# Mutations in a helical minibinder against FlgD

A phenylalanine on a helix of FlgD, the basal-body rod modification protein, lies at the centre of this site, where both helices of a 63-residue minibinder meet its ring. All structures and outcomes described here are computed, and none has been tested experimentally.

Target sequence: MDTSTVAQTTAGTPSSAASTSSKATLTSDFDTFLKMLTTQAQNQDPFNPVDATEYASQLASFSAVEQQVLTNDLLTGLTSLASDGGFERLASWIGLESLVPGGAYFDGSTVAFDVEVPEDAQSAILVLRDSSGTLRNKVSLVPGSARYLWDGTDLSGATLPEGLYQAEVELYQDGVLTETLPAQSYMRIDEVRRSEEGFVLTLQGGWQIGASEIAALRHPAS

Starting binder sequence: SSSFAGLTPAERQRRFIADLDALQAEHERIHENLDRVSPIEFHRQLREVLRKLPRAQRRLAAQ

Predicted structure:
Amino acid sequence: MDTSTVAQTTAGTPSSAASTSSKATLTSDFDTFLKMLTTQAQNQDPFNPVDATEYASQLASFSAVEQQVLTNDLLTGLTSLASDGGFERLASWIGLESLVPGGAYFDGSTVAFDVEVPEDAQSAILVLRDSSGTLRNKVSLVPGSARYLWDGTDLSGATLPEGLYQAEVELYQDGVLTETLPAQSYMRIDEVRRSEEGFVLTLQGGWQIGASEIAALRHPAS
Amino acid sequence: SSSFAGLTPAERQRRFIADLDALQAEHERIHENLDRVSPIEFHRQLREVLRKLPRAQRRLAAQ
Repeated sequence: MDTSTVAQTTAGTPSSAASTSSKATLTSDFDTFLKMLTTQAQNQDPFNPVDATEYASQLASFSAVEQQVLTNDLLTGLTSLASDGGFERLASWIGLESLVPGGAYFDGSTVAFDVEVPEDAQSAILVLRDSSGTLRNKVSLVPGSARYLWDGTDLSGATLPEGLYQAEVELYQDGVLTETLPAQSYMRIDEVRRSEEGFVLTLQGGWQIGASEIAALRHPAS
Repeated sequence: SSSFAGLTPAERQRRFIADLDALQAEHERIHENLDRVSPIEFHRQLREVLRKLPRAQRRLAAQ
């Protein structure tokens, strides 16, 4: 593994050796950063300290890589679950947020959707439906968008009830629907159950999904 | 613990360096135990160090 590369240079190979090497790289790079910061603090004029915001982007980069490494570690652990120890490992996911396709839980706070609209899309529409399948909102997305922030409102701007919503991106060419993609959002994991076909996660609002269907994991914001 | 209200810039700088040294020691323990804790626990510990650093920087700058 390339030990000189910080979070902003991606190595996307998920394996046990790559995952362990990624953790070692992350901690080594952070150690180097702390040492440099300490040396800088020791050599600075106390009456003219460096602005704390200068380091904010480096810390944000470390946090982003930490979340990516966490996701790879946990998903790699899934593929190695041939034994009874797998259930205990997945139970430790309770309380984390999982990135799941096709839905969201609205709790009164803004929902961030990962939408991944192609750069060459002619038209893209985020479609929001309630749990009964009833259309509640449609929002035009800018081609090349990666993210949309939804404030929980319907087409008229009225706030919708808290609960589960379905979210999809429709792509159009010359007025004709050509593709439907799931919009993804983070939902808290409330329960893990063993089933005949593997492990099932129960997410906020009671939505159930197979553990292999999540795209990412992260610590909850707080 | 001393009040920041009475600290000179030099005293605040020394406090910040001490905070960084403590974070360094905490991080070294995380690195030493990389293979001995679950991935969740490793990342929880690392995230805690990542959170403490901006807090220490704000204390240095805010007074």

Each design is made from the parent sequence, meaning the best binder up to that point.

## His43Phe

Binder His43, on helix 2, hydrogen bonds to target Glu66 and rests against Val69. If His43Phe is introduced, binding is predicted to weaken, and the parent sequence stands. The variant cannot be placed reliably on FlgD. One likely cost is that a phenyl ring offers no hydrogen bond to the glutamate.

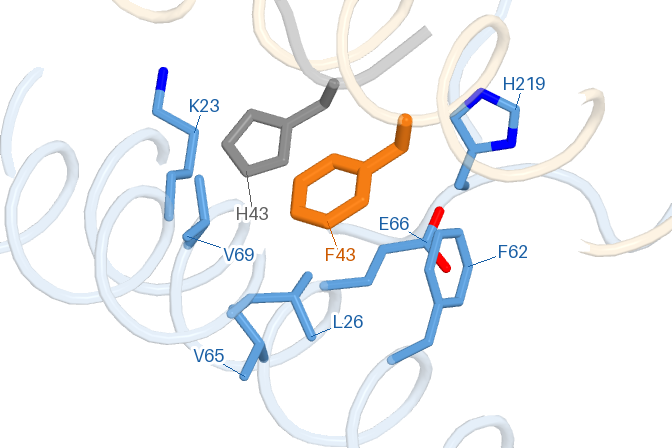
His43Phe near target Glu66 and Val69, with the old side chain gray, the new one orange and target residues blue. The close-ups each come from a single predicted structure, whose polar contacts are dashed; some don't hold up in repeat predictions, and the text doesn't count them.

## His27Val

Binder His27, on helix 1, touches target Thr27, Phe30 and Asp31 and hydrogen bonds to the Thr27 backbone. Introduced into the binder, His27Val improves predicted affinity and is carried forward. Valine keeps the same neighbours without the hydrogen bond, and binder His31 gains contact with target Ala24. A compact, nonpolar side chain may let the helices settle together more easily.

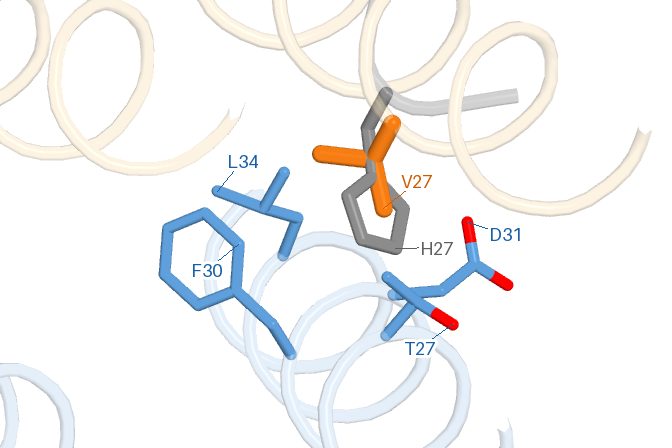
His27Val beside target Thr27, Phe30 and Asp31.

## His31Lys and Ile40Val

Binder His31 contacts target Ala24 and hydrogen bonds to Thr27, while binder Ile40 meets target Leu74. The net prediction for His31Lys with Ile40Val is much poorer binding, and neither is kept. The binder shifts: its lysine touches only target Thr27, its valine meets target Glu213, and its His43 loses target Val69, Leu70 and Asp73. Either the lost hydrogen bonding or the shorter aliphatic side chain could be responsible.

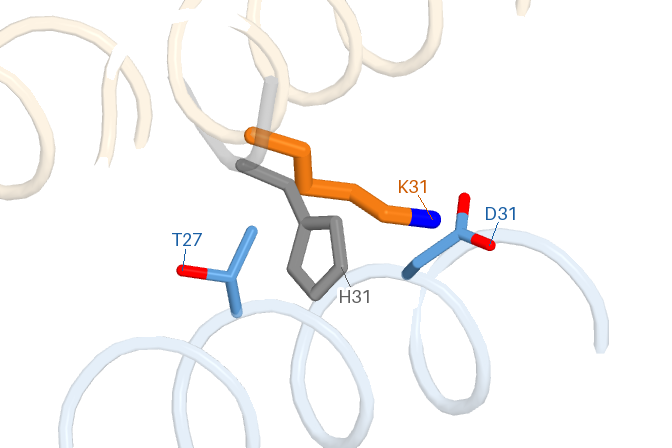
His31Lys near target Thr27 and Asp31, with the old binder overlaid on the new pose.

## Leu53Trp

Binder Leu53 sits among target Phe33, Leu37 and Leu59. Leu53Trp reads as a loss in predicted affinity, so leucine stays. Tryptophan retains target Leu37 and Leu59 but not Phe33, and although new contacts form elsewhere, binder Ile40 leaves target Leu74. The indole is probably too bulky for this hydrophobic patch.

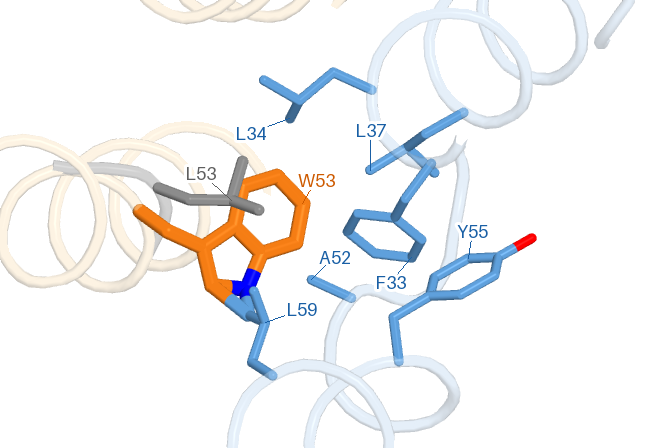
Leu53Trp among target Phe33, Leu37 and Leu59.

## Leu20Phe and Leu60Phe

Binder Leu20 lies against target Leu37 and Thr38, and binder Leu60 against target Pro49. Swapped into the parent sequence, Leu20Phe and Leu60Phe severely impair modelled binding and are dropped. No dependable pose emerges. Rigid rings may crowd surfaces that accommodate leucine, but the two effects cannot be separated.

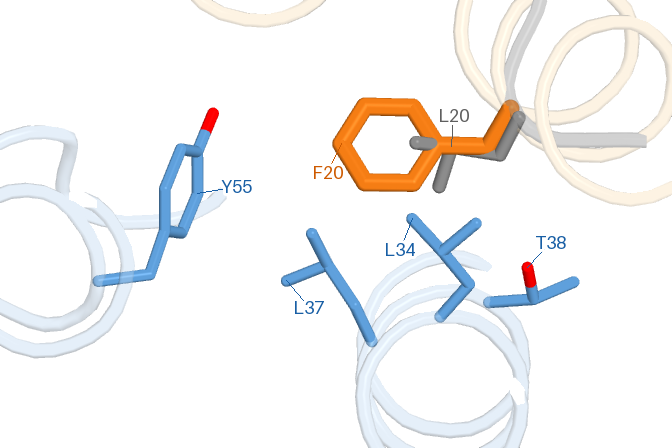
Leu20Phe overlaid on the earlier pose, near target Leu34, Leu37 and Thr38.

## Ile17Thr

Binder Ile17, on helix 1, covers target Ala41 and Gln42. In silico, Ile17Thr sharply lowers affinity, and isoleucine is retained. The position of the variant on the target is uncertain. Threonine is smaller and more polar, so it presumably supplies too little hydrophobic surface here.

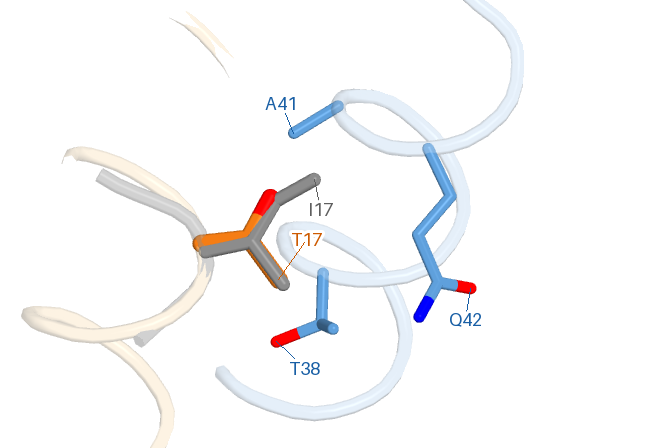
Ile17Thr overlaid on the earlier pose, near target Thr38, Ala41 and Gln42.

## Asp21Pro and Glu28Tyr

Binder Asp21 grazes target Thr38, and binder Glu28 lies near the similarly charged target Asp31. If Asp21Pro and Glu28Tyr are introduced, binding is expected to weaken greatly, so both are discarded. The complex has no reliable arrangement. Proline lacks a backbone amide hydrogen and may disrupt helix 1, although a cost from tyrosine cannot be excluded.

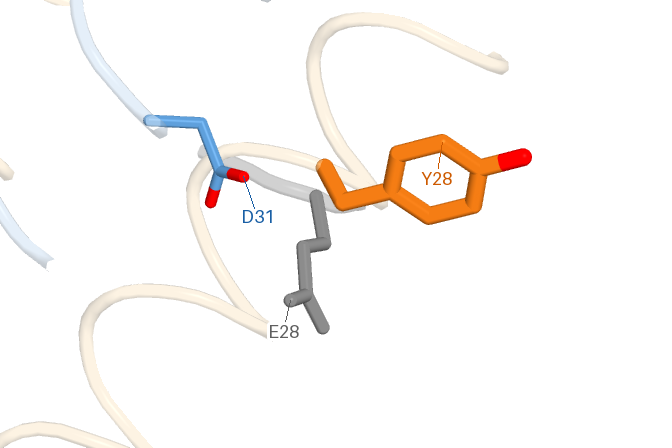
Glu28Tyr overlaid on the earlier pose, near target Asp31.

## Leu50Met and Gln57Leu

On helix 2, binder Leu50 contacts target Phe30 and Glu66, and binder Gln57 contacts target Ala52. Introduced together, Leu50Met and Gln57Leu give a higher computed affinity, and both join the parent sequence. Each keeps the old partners, with methionine adding target Phe62 and Ser63 and leucine adding target Val50. Binder Leu46 also gains target Thr27, while binder Val49 loses target Phe30. The flexible reach of methionine and the hydrophobicity of leucine could each help, but neither is tested alone.

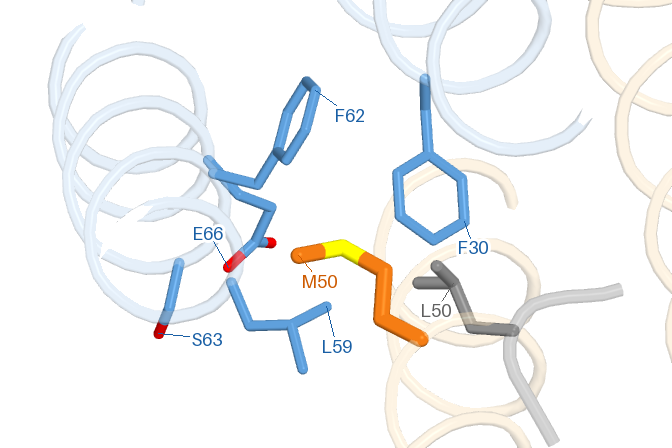
Leu50Met among target Phe30, Phe62, Ser63 and Glu66.

## Leu34Glu

Binder Leu34, late in helix 1, touches target Ala24. The overall prediction for Leu34Glu is far poorer binding, and the mutation is not kept. Glutamate finds no lasting partner, the binder moves, and its Val27 and His31 lose interactions with target Thr27. A charged group probably cannot replace the nonpolar contact that steadies this end of the helix.

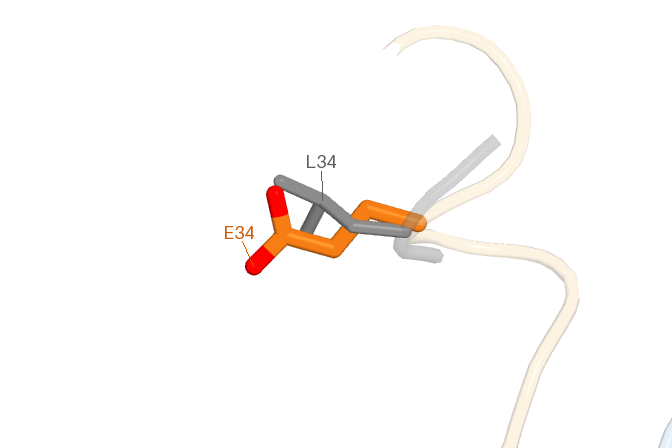
Leu34Glu, with the old binder overlaid on the new pose and no target residue near enough to draw.

## Ile17Leu

Binder Ile17 still rests on target Ala41 and Gln42. Ile17Leu probably makes no real difference to predicted affinity, and the parent sequence is unchanged. Leucine keeps these partners and reaches target Thr38, while binder Gln24 loses target Lys35. Set beside the threonine result, this suggests that hydrophobic bulk matters more here than branching.

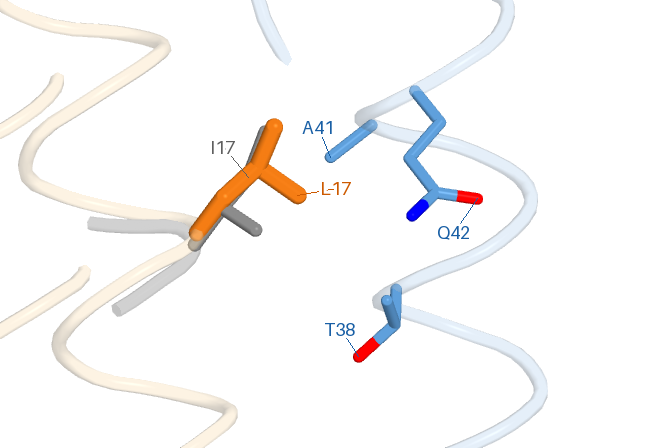
Ile17Leu beside target Thr38, Ala41 and Gln42.

## Ile17Val and Phe42Ala

Binder Ile17 meets target Ala41 and Gln42, while binder Phe42 lies on target Lys23 and Thr27. Placed in the parent sequence, Ile17Val and Phe42Ala strongly impair predicted binding and are set aside. Valine keeps its partners, but alanine reaches only target Lys23. The pose changes, and binder His43 loses its hydrogen bond to target Glu66. Removing the ring plausibly leaves a gap, though the smaller valine may also contribute.

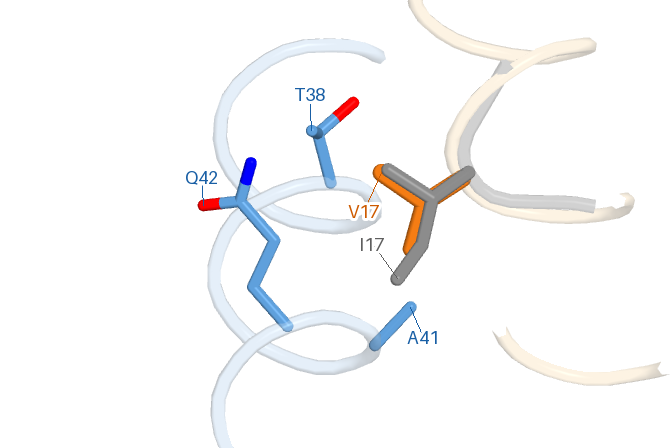
Ile17Val near target Thr38, Ala41 and Gln42, with the old binder overlaid on the new pose.

## Pro54Gly

Binder Pro54, within helix 2, only brushes target Leu59. In silico, Pro54Gly should raise affinity, and it is carried forward. Glycine makes equally little contact, but binder Met50 now reaches target Leu59. Removing proline may relax the helix and improve the packing of its neighbours.

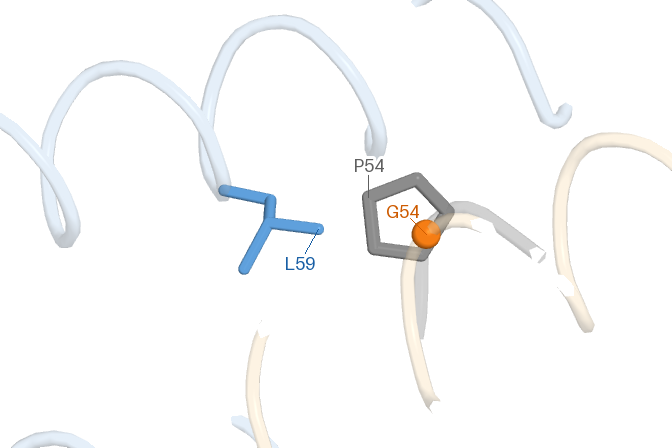
Pro54Gly near target Leu59, with the old binder overlaid on the new pose.

## Leu34Met

Binder Leu34 now contacts target Lys23 and Ala24. If Leu34Met is introduced, binding is predicted to stay about the same, so leucine remains. Methionine preserves these contacts, and a backbone hydrogen bond to target Lys23 appears. Given the glutamate result, the position seems to need nonpolar character more than a particular shape.

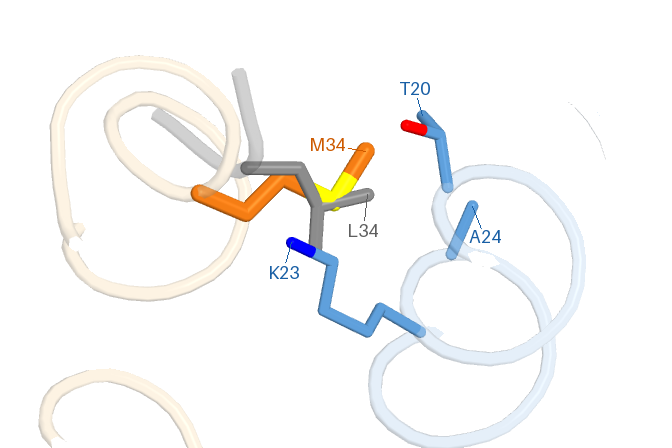
Leu34Met beside target Thr20, Lys23 and Ala24.

## Ala10Glu

Binder Ala10, early in helix 1, touches Pro46 in a target loop. Introduced into the binder, Ala10Glu conserves modelled affinity and is not adopted. Glutamate contacts target Phe47 as well as Pro46. At this edge of the interface, its charge can probably remain in solvent.

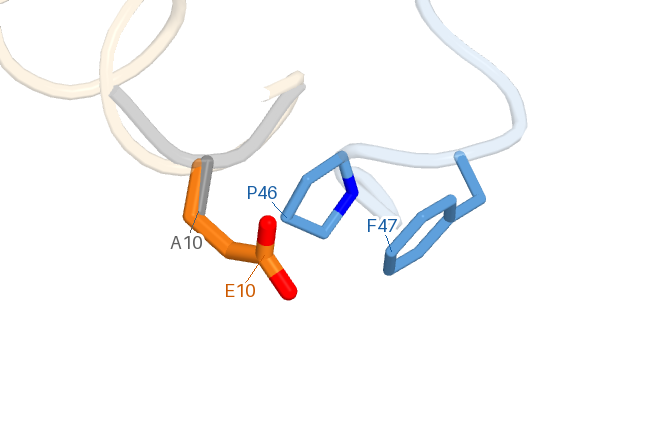
Ala10Glu beside target Pro46 and Phe47.

## Arg51Pro

Binder Arg51 makes only glancing contact with target Glu179 and Leu181. On balance, Arg51Pro gives poorer predicted binding, and arginine is retained. Proline has no consistent target contact, although binder Val49 regains target Phe30. These small changes do not explain the loss, which may reflect distortion of helix 2.

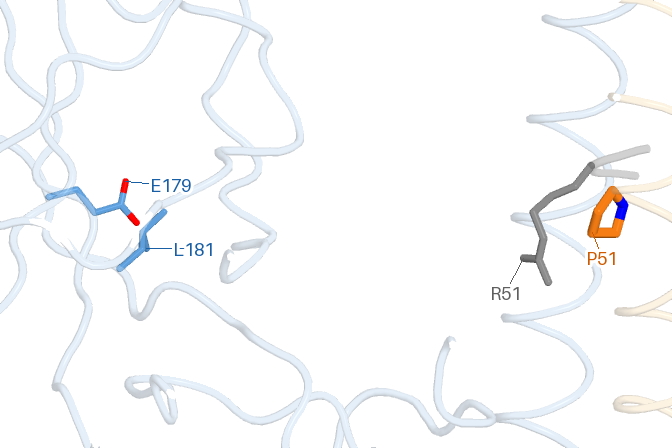
Arg51Pro near target Glu179 and Leu181.

## His27Val, Leu50Met, Pro54Gly and Gln57Leu combined

The best design carries these four mutations. It is predicted to bind far better than the starting sequence, with a confidently modelled interface.

Final binder sequence: SSSFAGLTPAERQRRFIADLDALQAEVERIHENLDRVSPIEFHRQLREVMRKLGRALRRLAAQ

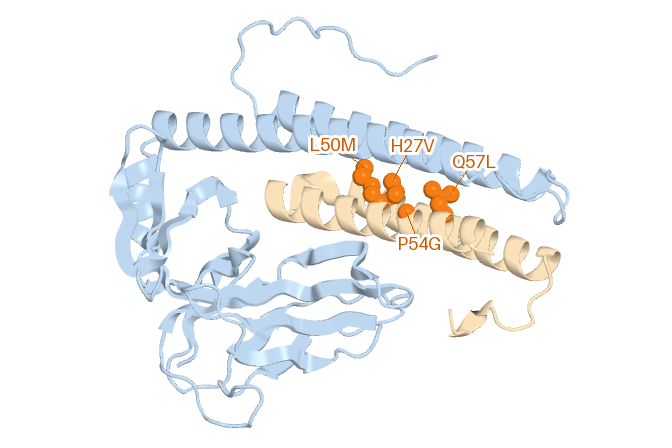
The final complex, with FlgD pale blue, the binder pale orange and side chains that differ from the start as orange spheres.

The predictions favor nonpolar side chains of moderate size around target Phe30: valine at binder position 27, leucine at 53, and methionine at 50 together with leucine at 57 farther along the helix. On either side of this core, they favor isoleucine or leucine at binder position 17 and leucine or methionine at 34. Binder position 43 suits histidine, which hydrogen bonds to target Glu66 and Asp73. Binder Leu20, His31, Ile40 and Phe42 also appear worth preserving, although that evidence comes only from paired mutations.

The predictions disfavor a small polar residue at binder position 17, an acidic one at 34, phenylalanine at 43 and tryptophan at 53. They also argue against proline in the middle of the binder helices, even at positions that scarcely reach FlgD.